A protein surface that mixes greasy side chains with charged and polar ones poses an awkward chemical problem: a binder has to bury the hydrophobic groups without stranding the others, which give up their water only reluctantly. Here the surface belongs to the Smr domain of the endonuclease MutS2 from Streptococcus thermophilus, and the binder is a nanobody of 117 residues.

Target sequence: LDLRGKRYEEAMQELDAFIDQALLNNMSQVEIIHGIGTGVIRDAVTKYLRRHRHVKNFEYAPQSAGGSGCTIATLG

Starting nanobody: QVQLQESGGGLVQAGGSLRLSCAASGSLSSLTLMGWYRQAPGKQRELVAVIVHGIRAYADSVKGRFTISRDNAKNTVYLQMDSLRPEDTAVYYCNAANLYNLRIQYWGQGTQVTVSS

A model of the two together, with the target as the first chain:
Amino acid sequence: LDLRGKRYEEAMQELDAFIDQALLNNMSQVEIIHGIGTGVIRDAVTKYLRRHRHVKNFEYAPQSAGGSGCTIATLG
Amino acid sequence: QVQLQESGGGLVQAGGSLRLSCAASGSLSSLTLMGWYRQAPGKQRELVAVIVHGIRAYADSVKGRFTISRDNAKNTVYLQMDSLRPEDTAVYYCNAANLYNLRIQYWGQGTQVTVSS
């Protein structure tokens, strides 16, 4: 739990900082490789993307590109 | 104290593919953001792709055609460029930076990519 909690918080901080850099550089697509695991990180990523005002859309990658272990977000 | 060496550039026909490599050496522990920029003649340098661990982002002009990846064991970042177009012609630069403090960053010397029609 403690190791997972630390990884969870660090992962979400990195995602947030990365999205900020992507927006500042006018990047339109972000691929987030989170894996499936217990689903904690994946669910957190989904929740974060759903509420972010500059994320237009997101969906899992095609099966050939990672499937539900990878989320592709479109920024706007 | 950090050196980035690009390779893999060259001349390729439109529709072709190239894979760029950037080998990093030196003290890299705080340089978690790596990426590729490009600069065509007469244009400003633009960010093409960036990666932090398993998180990747792409410029709209290259999404679906370029793939950035990183081999942590070799401290090497790659840019796979498919379906190349003449407008992709540019000098491509590797960049390594601290995600939280962009004043801490390093650049490679650049590698030329030329796409002929």

Residues are numbered sequentially along each chain, not by an antibody scheme. Every structure and outcome here is computed, with each effect inferred from a predicted interface and none measured. Each design is compared with the parent sequence, meaning the best one so far. The first parent has no reliable modelled position on the target.

## Design 1: position 33

Q: What happens when the binder's leucine 33, in CDR1, is changed to tyrosine?

A: The predicted effect is negative. Tyrosine brings a ring and a hydroxyl, but neither version docks convincingly, so no contacts can explain the difference.

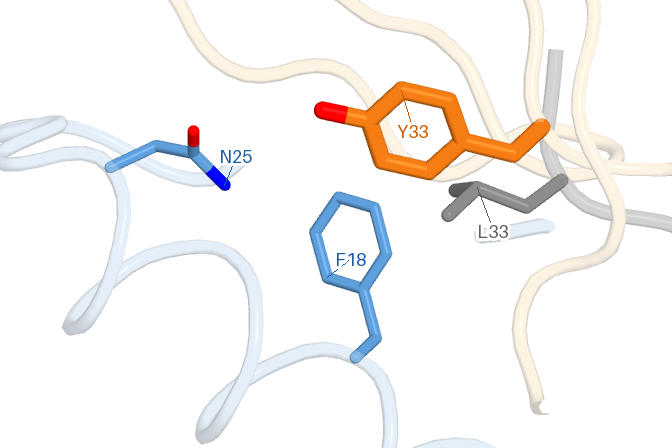
Leucine 33 to tyrosine, with the old side chain in gray, the new one in orange and target residues Phe18 and Asn25 in blue. Throughout, dashed lines are the polar contacts of just the one model drawn; the text counts only contacts that most of the models share.

## Design 2: positions 57 and 100

Q: What about alanine 57 to aspartate in CDR2, with tyrosine 100 to aspartate in CDR3?

A: The pair is expected to hurt. Carboxylates are costly to bury, but with the placement still uncertain, neither replacement can be singled out.

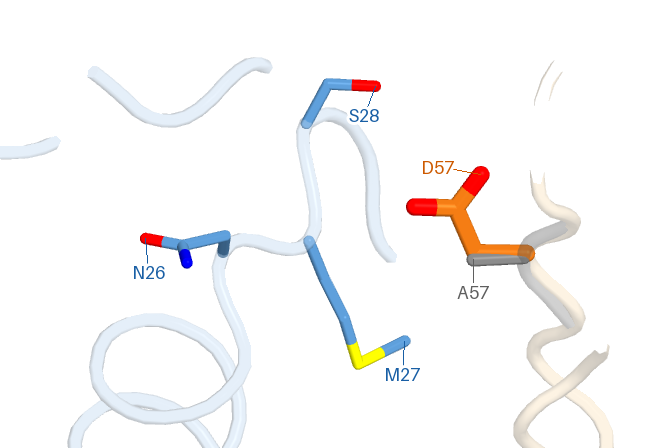
Alanine 57 to aspartate with target Asn26, Met27 and Ser28, the old binder overlaid on the new pose.

## Design 3: position 100

Q: How does tyrosine 100 to lysine fare?

A: Computed binding goes down. A flexible, positively charged chain replaces the ring, and no dependable binding mode emerges.

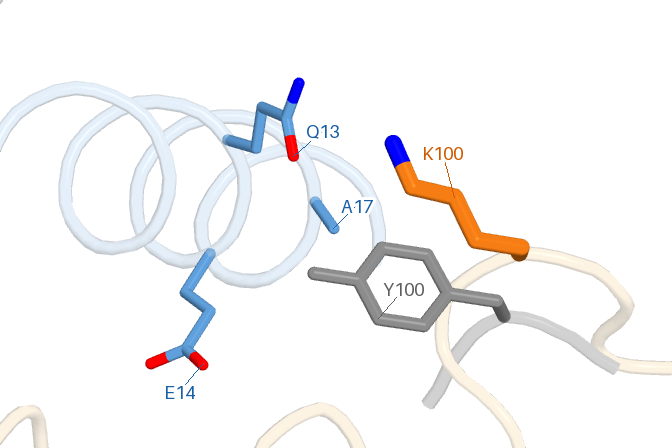
Tyrosine 100 to lysine, with target Gln13, Glu14 and Ala17.

## Design 4: positions 57 and 58

Q: What follows from alanine 57 to proline plus tyrosine 58 to phenylalanine, both in CDR2?

A: Together they are predicted to be deleterious. One stiffens the backbone and the other removes a hydroxyl, but the model offers no trustworthy interface on which to judge either.

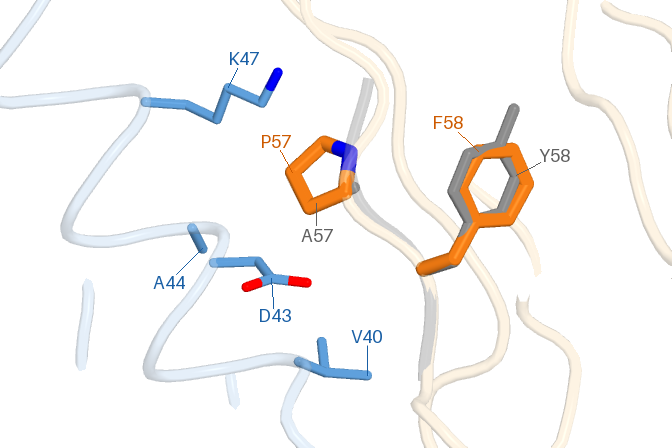
Alanine 57 to proline and tyrosine 58 to phenylalanine with target Val40, Asp43, Ala44 and Lys47, the old binder overlaid on the new pose.

## Design 5: position 99

Q: What does leucine 99 to methionine do in CDR3?

A: It is predicted to destabilize the complex. The side chain stays hydrophobic while losing its branch, and the docking remains too uncertain to say why that matters.

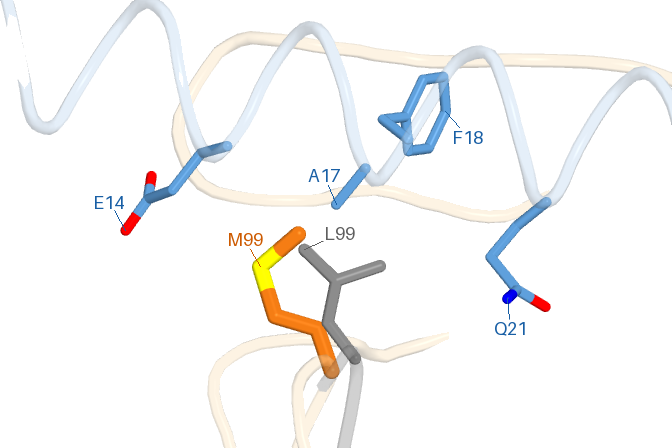
Leucine 99 to methionine, with target Glu14, Ala17, Phe18 and Gln21.

## Design 6: position 100

Q: And tyrosine 100 to histidine?

A: This replacement is expected to hurt. The smaller, more polar ring leaves the nanobody without a settled position, so the parent is still the starting sequence.

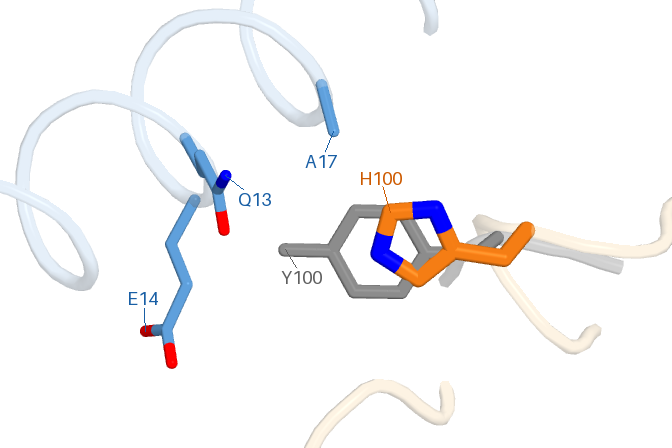
Tyrosine 100 to histidine, with target Gln13, Glu14 and Ala17.

## Design 7: positions 56 and 59

Q: What comes of arginine 56 to isoleucine and alanine 59 to glycine in CDR2?

A: The predicted effect is negative. The design sheds a charge and gains backbone freedom, but again yields no reliable contacts to interpret.

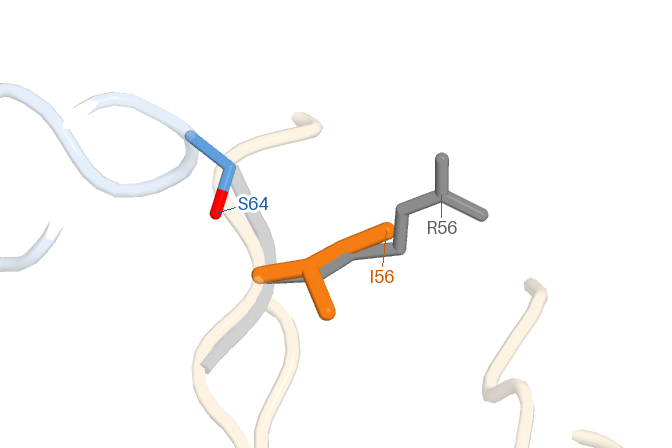
Arginine 56 to isoleucine with target Ser64, the old binder overlaid on the new pose.

## Design 8: positions 53 and 55

Q: How does CDR2 respond to histidine 53 to asparagine with isoleucine 55 to methionine?

A: Computed binding goes up sharply, and this becomes the parent sequence. A well-defined complex now appears. Binder Asn53 rests against target Leu1 and Asp2. Binder Met55 makes a backbone hydrogen bond with target Leu1 and settles among Leu1, Leu15, Phe18 and Ile32, a hydrophobic patch between helix and strand. That burial plausibly anchors the loop, though the replacements arrive together and share the credit.

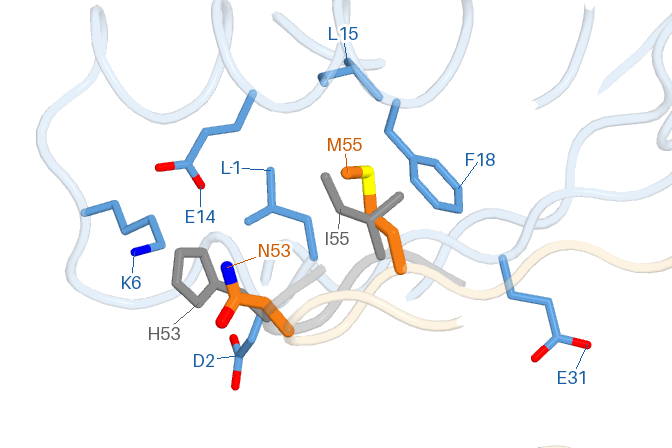
Histidine 53 to asparagine and isoleucine 55 to methionine, with target residues including Leu1, Asp2, Leu15 and Phe18.

## Design 9: position 55

Q: What is the effect of methionine 55 to tyrosine?

A: It is predicted to destabilize the complex severely. Tyr55 still reaches target Leu15, Phe18 and Ile32, touches Glu14 and hydrogen bonds to the backbone of Ala11. However, both the packing and the backbone bond with Leu1 disappear. The long, rigid side chain probably fits this patch poorly, despite its new hydrogen bond.

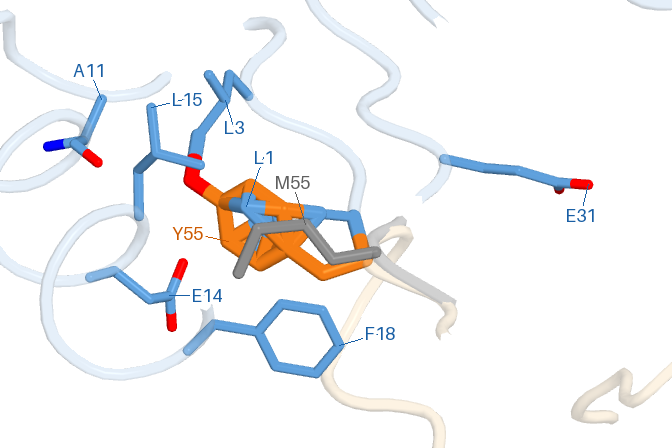
Methionine 55 to tyrosine, with target residues including Leu1, Ala11, Leu15 and Phe18.

## Design 10: positions 55 and 99

Q: What if methionine 55 to leucine is paired with leucine 99 to valine?

A: Computed binding falls steeply. Leu55 keeps target Leu15, Phe18 and Ile32, but trades Leu1 for Glu14. In CDR3, Leu99 lay against target Glu14 and Ala17, whereas the shorter Val99 reaches only Ala17. Elsewhere, binder Leu31 leaves target Glu14, and binder Tyr58 loses its backbone bonds to target Ser28 and Gln29. The interface seems to loosen widely, and either replacement could be responsible.

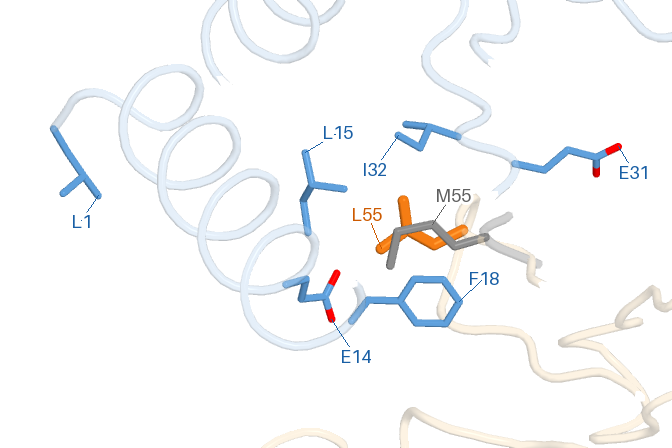
Methionine 55 to leucine, with target residues including Leu1, Leu15, Phe18 and Ile32.

## Design 11: positions 54 and 56

Q: How do glycine 54 to proline and arginine 56 to asparagine play out in CDR2?

A: They are predicted to be highly deleterious, and the defined binding mode is lost. In the parent, Gly54 makes backbone hydrogen bonds with target Leu1 and Ile33, while Arg56 meets target Glu31 through backbone bonding, packing and a salt bridge. Proline has no backbone NH to donate and asparagine has no charge, so either could be the cause.

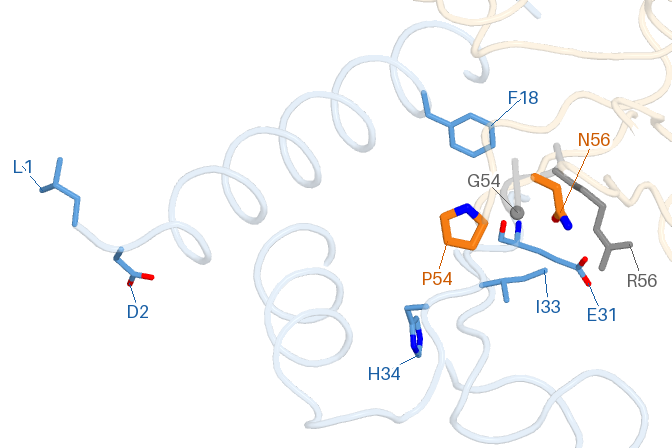
Glycine 54 to proline and arginine 56 to asparagine, with target residues including Leu1, Glu31 and Ile33.

## Design 12: position 102

Q: What does leucine 102 to tyrosine bring to CDR3?

A: The predicted effect is positive, giving a new parent sequence. Both side chains lie against Gln21 on the target helix. Tyrosine may suit this polar neighbor better than a purely greasy leucine, but the contacts themselves show no difference.

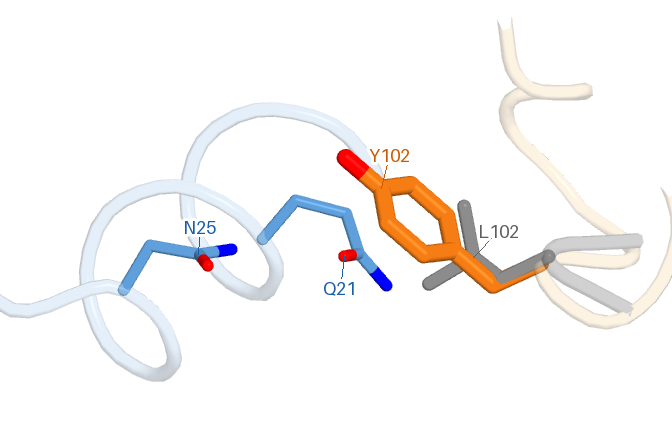
Leucine 102 to tyrosine, with target Gln21 and Asn25.

## Design 13: positions 55 and 100

Q: What about methionine 55 to leucine alongside tyrosine 100 to phenylalanine?

A: The pair is predicted to stabilize the complex, and both are carried forward. In this parent, Met55 touches target Glu14, Leu15 and Phe18. Leu55 exchanges the charged Glu14 for Ile32, a more natural hydrophobic partner. Tyr100 met only target Ala17, while Phe100 spreads along the helix over Gln13, Glu14 and Ala17.

Either change could drive the gain. Leucine is evidently acceptable at 55 here, which casts suspicion on Val99 in design 10, although the parents differ.

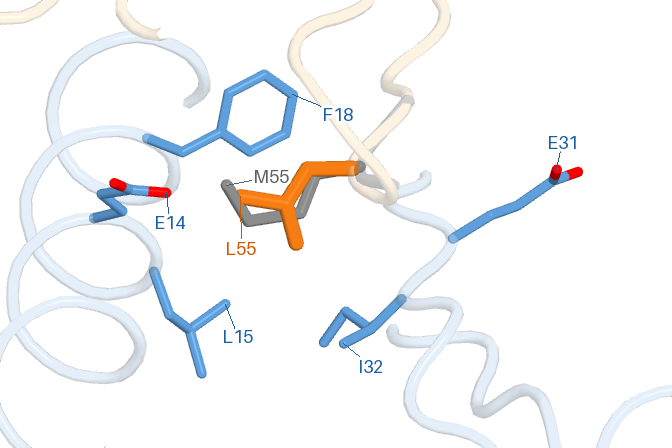
Methionine 55 to leucine, with target residues including Glu14, Leu15, Phe18 and Ile32.

## Design 14: positions 58 and 102

Q: What results from tyrosine 58 to phenylalanine with tyrosine 102 to threonine?

A: Computed binding goes up, making this the parent sequence. Like the tyrosine before it, Phe58 bonds backbone to backbone with target Ser28 and Gln29 and leans on Glu31. The small Thr102 only grazes target Gln21. These contacts do not explain the gain, but they suggest that neither the hydroxyl at 58 nor a ring at 102 is essential.

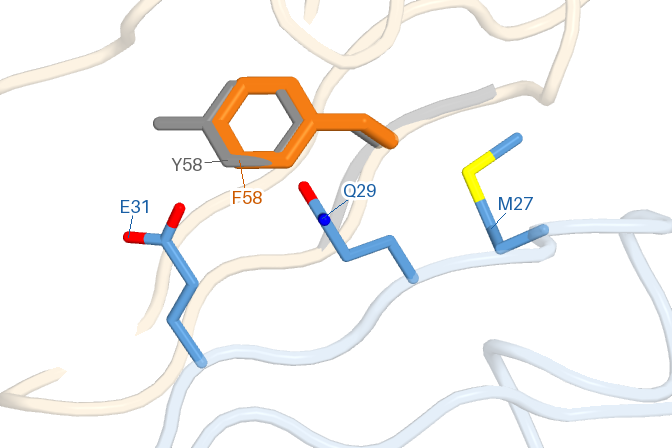
Tyrosine 58 to phenylalanine, with target Met27, Gln29 and Glu31.

## Design 15: positions 54 and 99

Q: How does the design fare with glycine 54 to isoleucine and leucine 99 to tyrosine?

A: The predicted effect is strongly negative. Ile54 keeps the backbone bond to target Ile33 and, along with binder Arg56, now packs against it, but the bond to Leu1 is gone. Tyr99 gains hydrogen bonds to the backbone of target Gln13 and Glu14, yet gives up Phe18. Binder Phe100 also loses its whole footprint on the helix. Added bulk at either position may be displacing the loops.

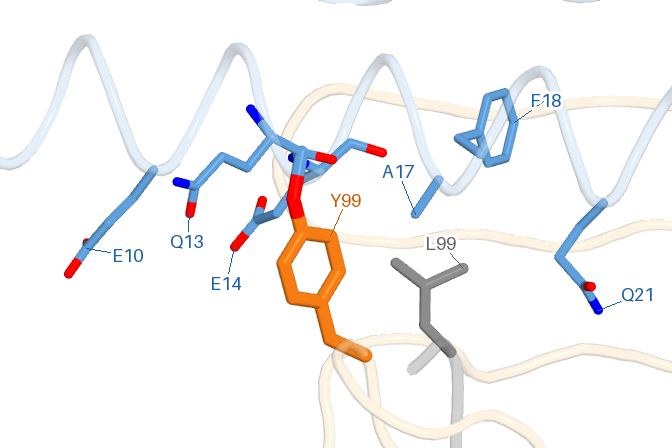
Leucine 99 to tyrosine, with target residues including Gln13, Glu14, Ala17 and Phe18.

## Design 16: positions 33 and 58

Q: What happens with leucine 33 to glycine and phenylalanine 58 to asparagine?

A: The combination is expected to hurt. Binder Leu33 covered target Phe18, which glycine cannot do, and binder Leu99 slips off that ring too. Asn58 merely brushes target Met27 and Gln29, losing the backbone bonds and the Glu31 packing. Binder Val50 picks up target Met27 and binder Asp60 rearranges its bonding to target Ser28, apparently without making up the loss.

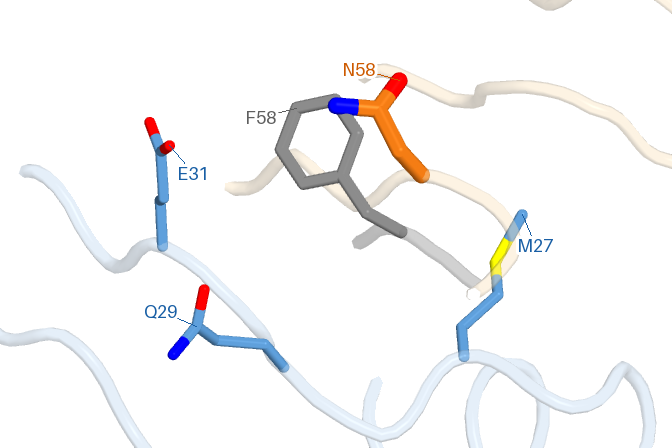
Phenylalanine 58 to asparagine, with target Met27, Gln29 and Glu31.

## Design 17: positions 55 and 58

Q: What is the outcome of leucine 55 to phenylalanine with phenylalanine 58 to tyrosine?

A: Computed binding goes down. Tyr58 makes the same contacts as Phe58. Phe55 retains target Leu15, Phe18 and Ile32 but swaps Leu1 for Glu14, as Tyr55 did. A ring may therefore fit less well at 55, though the restored hydroxyl at 58 could also contribute.

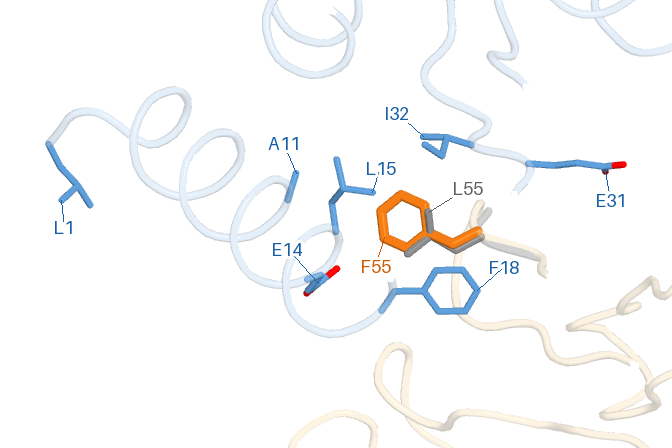
Leucine 55 to phenylalanine, with target residues including Leu1, Glu14, Leu15 and Phe18.

## Design 18: positions 54 and 58

Q: What do glycine 54 to alanine and phenylalanine 58 to isoleucine do?

A: They are predicted to destabilize the complex greatly. Ala54 preserves the backbone bonds to target Leu1 and Ile33 and adds packing on Ile33. Ile58, however, loses the backbone bonds and Glu31, making only glancing contact with target Met27 and Gln29. Binder Asp60 loses its backbone bond and packing with target Ser28, while binder Ala59 gains target Met27 and binder Lys63 hydrogen bonds to target Gln29. The losses cluster around 58, but alanine cannot be cleared.

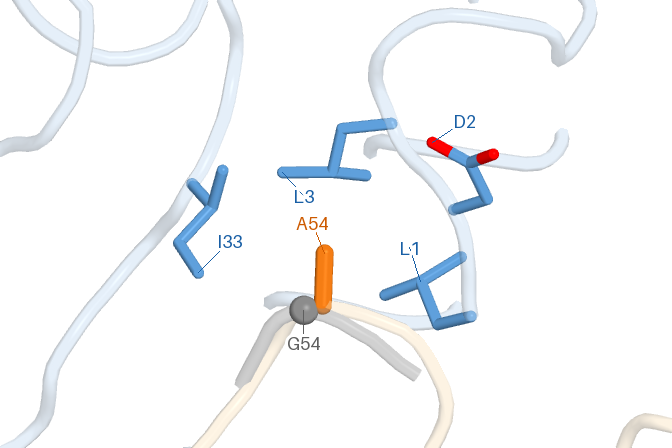
Glycine 54 to alanine, with target Leu1, Asp2, Leu3 and Ile33.

## The resulting complex

The best overall is design 14, which carries Asn53, Leu55, Phe58, Phe100 and Thr102. It has a confidently modelled interface, and its predicted binding is far above that of the starting nanobody.

Its sequence: QVQLQESGGGLVQAGGSLRLSCAASGSLSSLTLMGWYRQAPGKQRELVAVIVNGLRAFADSVKGRFTISRDNAKNTVYLQMDSLRPEDTAVYYCNAANLFNTRIQYWGQGTQVTVSS

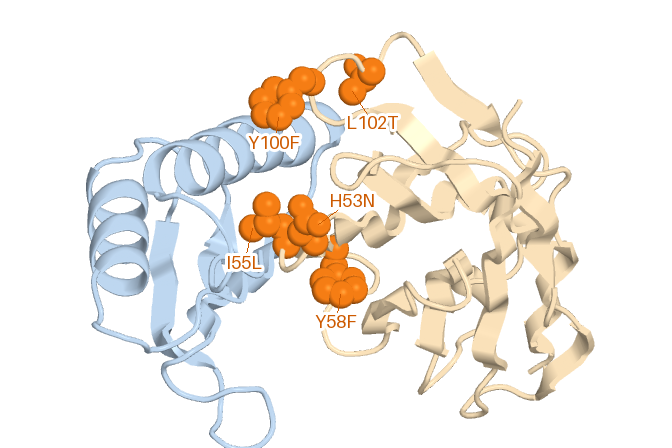
The whole final complex, with the target in pale blue, the binder in pale orange and side chains that differ from the start as orange spheres.

## What this target wants

The predictions favor a CDR2 that runs along the target's strand, with Gly54, Arg56 and Phe58 bonding backbone to backbone with target Leu1, Ile33, Glu31, Gln29 and Ser28. They favor glycine at 54 and a ring at 58, although the alternatives at both positions always came with a second replacement. Binder Asn53 adds a hydrogen bond to target Glu14, and framework Asp60 bonds to target Ser28.

At 55, the preference is for a medium-sized, nonaromatic hydrophobic side chain, leucine or methionine, against target Leu15, Phe18 and Ile32. Binder Leu33, Val50, Val52, Ala57 and Leu99 complete a greasy cover over target Phe18, and Phe100 lays its ring along the helix. Position 102 is peripheral and can be small and polar.

The models argue most directly against tyrosine at 55. With less certainty, they also disfavor phenylalanine there, proline or added bulk at 54, a nonaromatic residue at 58, and shrinking or enlarging the leucines at 33 and 99. Throughout, a new hydrogen bond appears to be poor compensation for disturbed packing or lost backbone pairing.